# Side-chain choices in a minibinder for a BON domain protein

Target, from a BON domain-containing protein of Alphaproteobacteria: MTASDLEQLLIARLIRERGGTSQTWQRVLGKVIVRDTATHAHCNWDVRLNGTDAQCAAIEHLLDNVRLRHSIVTLD

Starting minibinder, 76 residues: SLLEEMENQEKQLKIYIKIYKQRIKNLKKKAKREGASSKIKDQIKETKRDRRQAKRLLKRVRKNIKEERRRQARNN

Modelled complex:
Amino acid sequence: MTASDLEQLLIARLIRERGGTSQTWQRVLGKVIVRDTATHAHCNWDVRLNGTDAQCAAIEHLLDNVRLRHSIVTLD
Amino acid sequence: SLLEEMENQEKQLKIYIKIYKQRIKNLKKKAKREGASSKIKDQIKETKRDRRQAKRLLKRVRKNIKEERRRQARNN
């Protein structure tokens, strides 16, 4: 799974569970950051959310579920 | 099996949490020895964030294991 694949998966799940548009969730998620597995072995990706504290808290559960299913991604 | 996968995830997360804890200790020792540069301070902050995330995921995996065991018991 690449970082692009992961972004598409996150957006699709967010739309399914919370509604809205792809454009909205792209803005809230920002860029998927991929890190070296040598230093971030439990999960090598992260997102820096662009939203209110309420928005960020609301989607953190979805993000954690995805982290468990897809903990390691590759750069495009 | 699904339960076996979850139990492996739990084991791996426990290991990573210990690794992050030791890394924080080593960075703090380096800061005492050499002075707490902005680089060392940032590394400590980032590693603490990673440990908190791994701990949050461990709690979720343990919940998922408990639910899966209960589901398997209902089906037997």

The site on the target has a loop region, including Thr39, His40, Ala41 and His42, and a helical face bearing Glu60, His61, Asp64, Asn65, Arg67 and Leu68. The binder's first helix mainly meets the loop, while its second spans both regions.

None of these binders has been made or tested; their structures and binding outcomes are all computed. Each round makes one substitution in the parent, the best design so far, and is judged against it.

## 1. R60L

Arg60, on the binder's second helix, hydrogen-bonds to target His61 and Asn65, forms a salt bridge with Asp64, and lies against His61, Asp64 and Leu68. Will the target be bound less tightly after R60L?

No, the prediction is tighter binding, and this variant becomes the parent. Leu60 rests against target Asp64, Asn65 and Leu68. A compact hydrophobic group beside Leu68 is probably worth more than arginine's polar bonds, which compete with water.

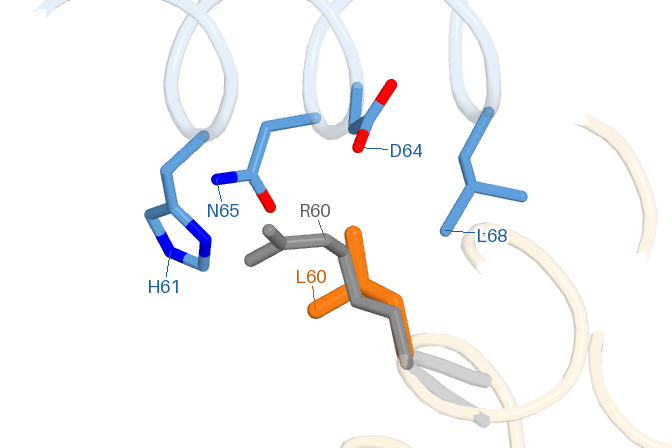
R60L beside target His61, Asp64, Asn65 and Leu68, with the old side chain gray, the new one orange and target residues blue. The close-ups each come from a single predicted structure, whose polar contacts are dashed; the discussion ignores those that don't recur across predictions.

## 2. L60N

The parent's Leu60 sits against target Asp64, Asn65 and Leu68. Is L60N expected to enhance or reduce affinity?

It is expected to reduce it greatly, so leucine stays. Asn60 only grazes target Asp64 and Leu68, although binder Glu46 gains packing against target His40. Since asparagine is close to leucine in size, the likely problem is the loss of nonpolar surface.

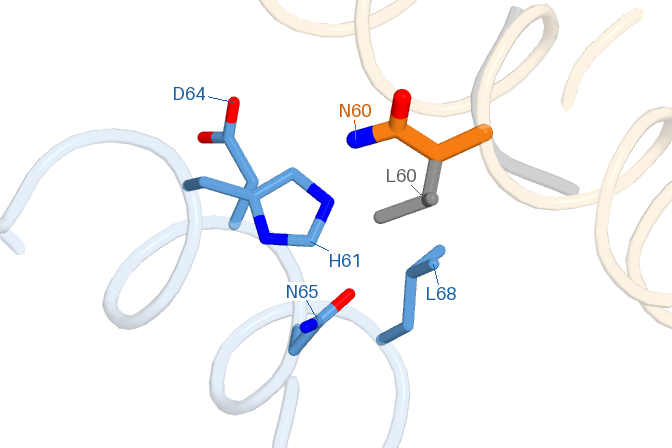
L60N with target His61, Asp64, Asn65 and Leu68.

## 3. R23L

Arg23, on the binder's first helix, hydrogen-bonds to the backbone of target Thr39. In your view, is R23L a gain or a loss for binding?

It is a predicted loss, and the parent stands. Leu23 makes no lasting contact with the target. The backbone bond may matter in this parent, though the cost could also be peculiar to leucine.

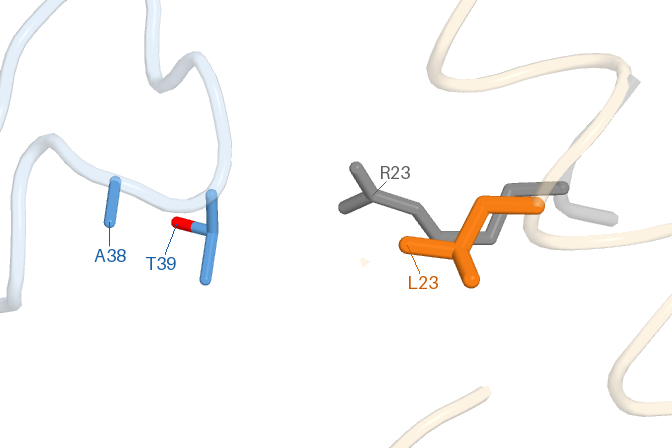
R23L with target Ala38 and Thr39.

## 4. V61Q

Val61, on the binder's second helix, only brushes target Leu68 in the parent. Is binding preserved, improved or reduced following V61Q?

Modelled binding improves, and the substitution is carried forward. Gln61 lies against target Leu68; binder Leu60 also reaches target His61, and binder Asn64 hydrogen-bonds to target Asn65. The longer side chain may help this end of the helix settle onto the target.

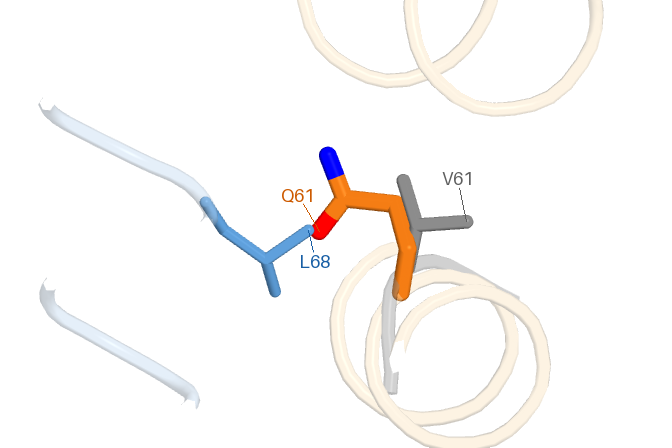
V61Q with target Leu68.

## 5. L60N

With Gln61 beside it, binder Leu60 touches target His61, Asp64, Asn65 and Leu68. Assume L60N is introduced here. Is binding predicted to drop?

Yes, it is predicted to drop sharply, and the parent is kept. Asn60 scarcely reaches target Asp64 and Leu68. Binder Asn64 loses its bond to target Asn65, and binder Asp50 its packing against target His42. Gln61 apparently cannot make up for the missing hydrophobic contact.

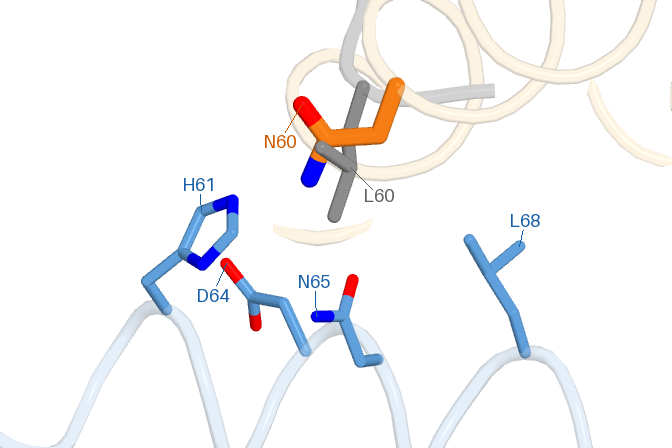
L60N shown against target His61, Asp64, Asn65 and Leu68.

## 6. Y16E

Tyr16, on the binder's first helix, leans on target Ala41 and His42. Can you say whether Y16E tends to improve or spoil binding?

It seems to do neither in the predictions, so Tyr16 remains. Glu16 touches the same residues, suggesting that a ring is unnecessary here. Binder Leu13 and Arg56 gain packing against target His42 and Glu60, respectively. This may offset the loss of hydrogen bonds from binder Tyr20 and Glu46 to the loop, and of binder Asp50's contact with target His42.

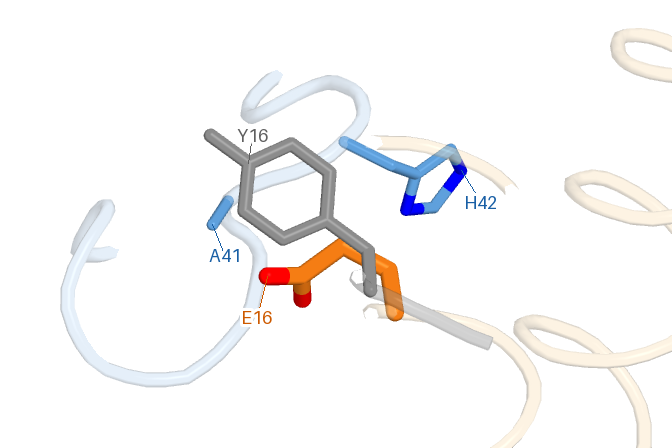
Y16E with target Ala41 and His42.

## 7. D50N

Asp50, on the binder's second helix, hydrogen-bonds to target His40 and nestles against His40 and His42. Will the target be held less tightly after D50N?

No, it is predicted to be held more tightly, and this becomes the parent. Asn50 keeps those contacts and adds a hydrogen bond to the backbone of target Thr39. Binder Arg23 now bonds to the backbone of target Ala38, while binder Glu46 loses its salt bridge to target Arg35 and its hydrogen bond to His40. The gain plausibly comes from removing a charge at the interface, from the amide's ability to donate hydrogen bonds, or both.

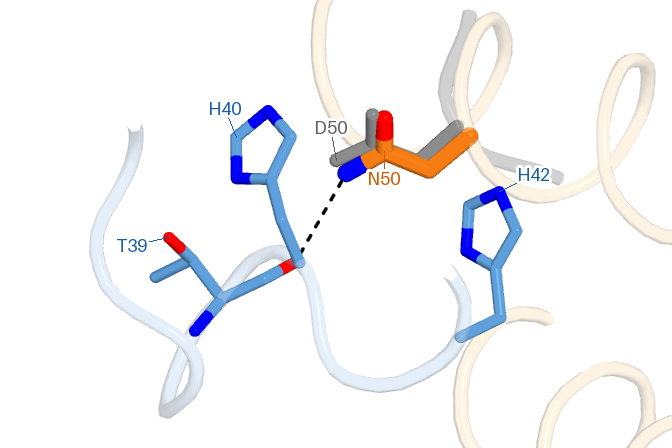
D50N with target Thr39, His40 and His42.

## 8. N50Y

Binder Asn50 hydrogen-bonds to the target's Thr39 backbone and His40, and touches His40 and His42. Is N50Y expected to raise or lower affinity?

It is expected to do neither, and Asn50 stays. Tyr50 still lies against both histidines but bonds to the backbone of target Cys43. Binder Gln9 and Glu46 gain hydrogen bonds to target Ser71 and His40, respectively, and binder Leu13 meets target His42. Either neutral side chain seems able to combine histidine packing with a backbone bond.

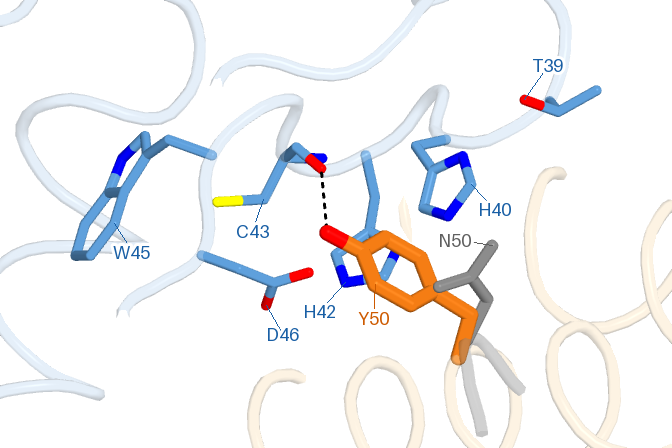
N50Y with target Thr39, His40, His42, Cys43, Trp45 and Asp46.

## 9. Q53D

Gln53, on the binder's second helix, hydrogen-bonds to target His42 and rests on Arg67. Would you call Q53D a gain or a loss?

The computed result is a wash, leaving the parent unchanged. The shorter Asp53 only skims target His42, while binder Arg49 forms a salt bridge with target Asp46. That pairing may compensate, or glutamine's contacts may contribute little.

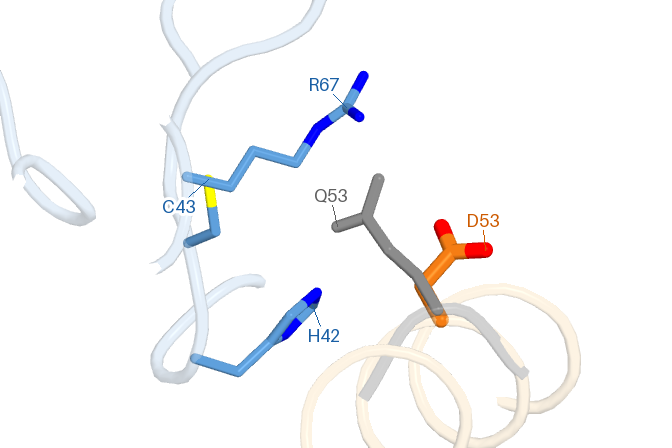
Q53D with target His42, Cys43 and Arg67.

## 10. Y20F

Tyr20, on the binder's first helix, presses against target His42 and hydrogen-bonds to its side chain and to the backbone of Ala41 and His42. Does Y20F preserve, improve or reduce binding?

Predicted binding is preserved, and the parent keeps Tyr20. Phe20 lacks the hydrogen bonds but retains the ring contact with target His42; binder Gln53 slips off target Arg67. The hydroxyl apparently adds little net benefit.

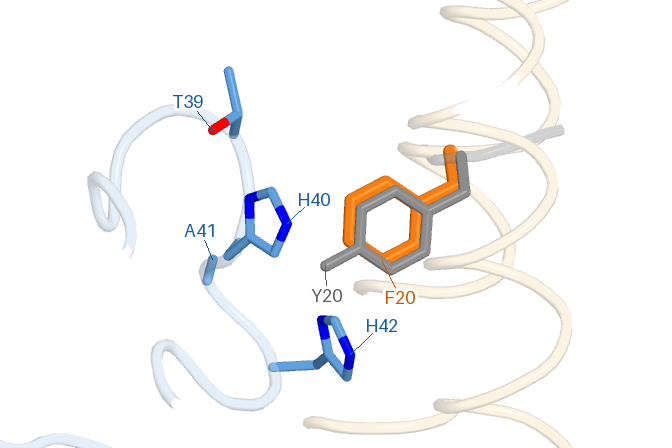
Y20F with target Thr39, His40, Ala41 and His42.

## 11. A54E

Ala54, on the binder's second helix, sets its methyl group against target His42. Suppose A54E is introduced. Is binding predicted to fall?

Yes, it is predicted to fall steeply, so alanine stays. Glu54 touches and hydrogen-bonds to target His42, but binder Tyr20 and Asn50 lose their packing on that histidine, and Tyr20 its bond to the side chain. New contacts from Tyr20 to target Ala41, and from binder Glu46 to target Thr39 and His40, do not compensate. The larger, charged residue probably crowds His42 out of its snug fit.

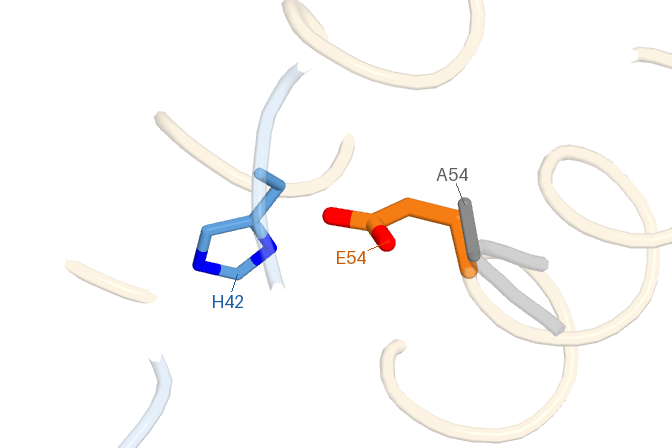
A54E with target His42.

## 12. R56A

Arg56, on the binder's second helix, forms salt bridges with target Glu60 and Asp64 and lies along Asp64, close to the target's positively charged Arg67. Do you think R56A tends to help or spoil binding?

Neither, according to the prediction, and it is not adopted. Ala56 has no persistent target contact. The salt bridges may be worth little in water, or relief from repulsion by Arg67 may balance their loss.

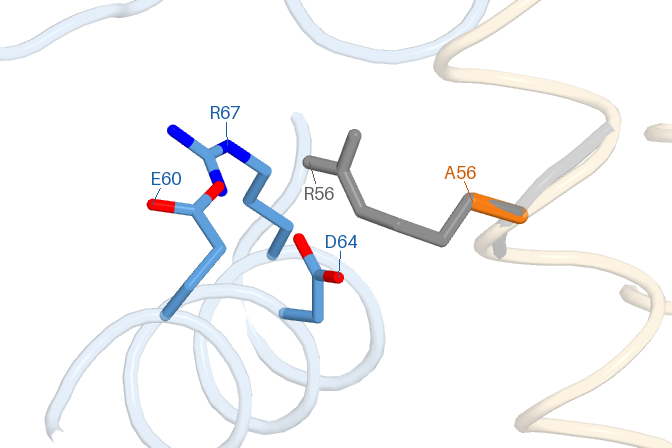
R56A with target Glu60, Asp64 and Arg67.

## 13. E46Q

Glu46, on the binder's second helix, rests against target His40. Will the target be bound more loosely after E46Q?

No, about equally tightly in the model, so the parent stands. Gln46 keeps the contact and adds a hydrogen bond to His40, while binder Gln53 loses touch with target Arg67. The negative charge appears dispensable in this parent.

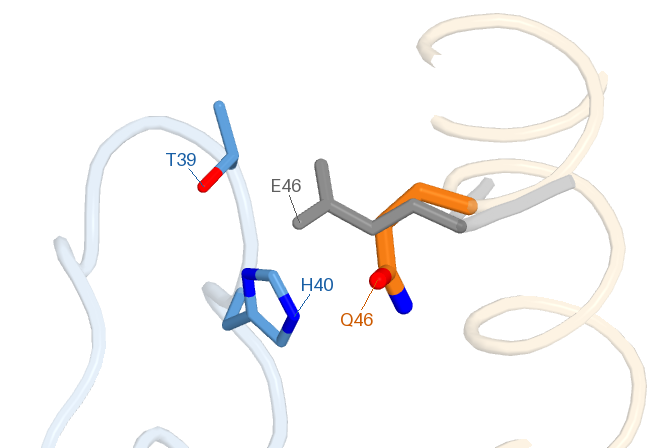
E46Q with target Thr39 and His40.

## 14. R23S

In this parent, binder Arg23 hydrogen-bonds to the backbone of target Ala38. Should R23S be expected to enhance or reduce affinity?

Little change is expected, and Arg23 is retained. Ser23 keeps no hold on the target. The contrast with R23L may reflect the different parent: binder Asn50 now bonds to the loop backbone, perhaps making arginine's bond redundant.

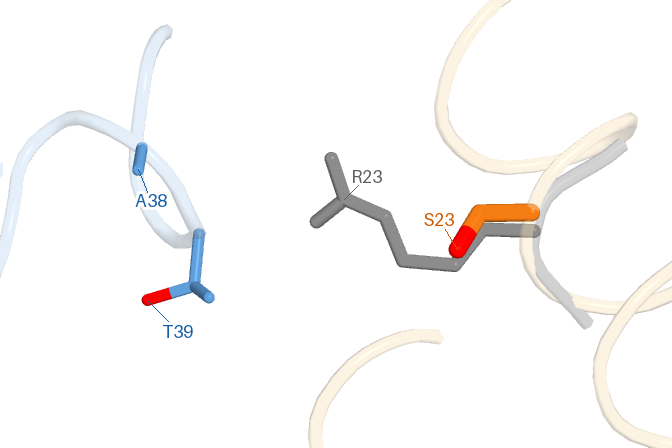
R23S with target Ala38 and Thr39.

## 15. R23H

R23H puts an imidazole ring in place of the binder arginine that reaches the backbone of target Ala38. Would you judge it a gain or a loss?

Seemingly neither, as modelled, and the parent carries on. His23 forms no stable target contact, which again suggests that the Ala38 bond contributes little.

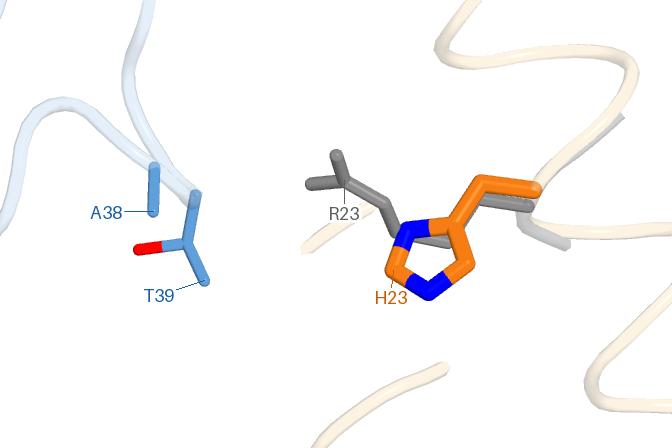
R23H with target Ala38 and Thr39.

## 16. L57F

Leu57, on the binder's second helix, fits against target Asp64, Arg67 and Leu68. Following L57F, is binding preserved, improved or reduced?

Computed binding is reduced, so leucine remains. Phe57 reaches target His42 and Cys43 and keeps Arg67 and Leu68, but leaves Asp64. Binder Gln53 and Leu60 lose contact with target Arg67 and Asn65, respectively. The bulky ring probably disturbs the fit along the target helix.

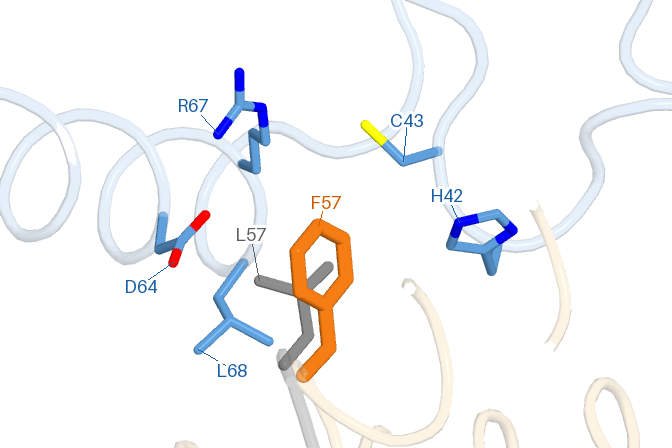
L57F with target His42, Cys43, Asp64, Arg67 and Leu68.

## 17. R23M

Binder Arg23 still bonds to the backbone of target Ala38. Assume R23M puts a long, uncharged side chain there. Is binding predicted to drop?

No, it is predicted to stay level, and the parent is kept. Met23 just brushes target Ala38 and Thr39, and binder Asn50 loses its hydrogen bond to target His40. Asn50's remaining contacts may be enough to hold the loop.

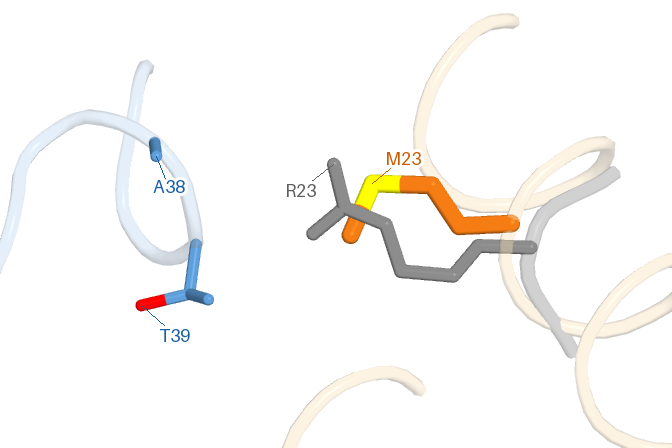
R23M with target Ala38 and Thr39.

## The best design

The best design comes from round 7 and carries R60L, V61Q and D50N. It is predicted to bind far better than the start, and its interface is modelled with confidence.

Its sequence: SLLEEMENQEKQLKIYIKIYKQRIKNLKKKAKREGASSKIKDQIKETKRNRRQAKRLLKLQRKNIKEERRRQARNN

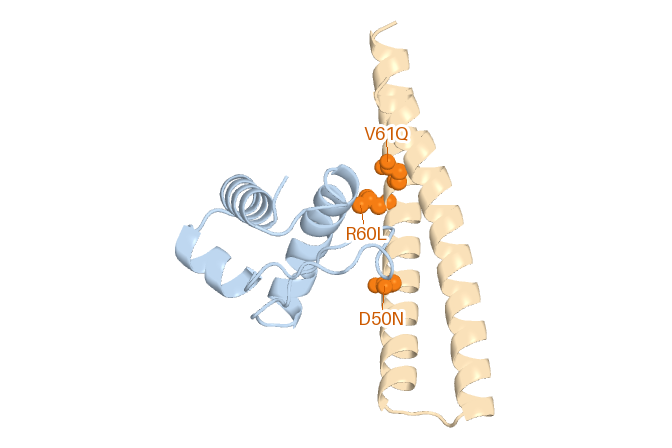
The whole final complex, with the target pale blue, the binder pale orange and the side chains changed by D50N, R60L and V61Q as orange spheres.

## What this target wants from a binder

Along the target helix, the predictions favor well-fitted packing around Leu68: leucine at binder positions 57 and 60, and glutamine over the shorter valine at 61. At the target loop, they favor a close fit around His40 and His42, with a small alanine at binder position 54 and a neutral hydrogen-bonding residue, asparagine or tyrosine, at 50. Either tyrosine or phenylalanine serves at 20.

Binder positions 16, 46, 53 and 56 each tolerate the substitution tried, as does 23 with serine, histidine or methionine once Asn50 is present. These are single changes, so their combined effect is unknown.

The predictions argue most strongly against asparagine at binder position 60 and glutamate at 54. They also disfavor phenylalanine at 57 and, at least alongside Asp50, leucine at 23. Overall, they favor protecting the packing around target His42 and Leu68 over adding hydrogen bonds or salt bridges at its expense.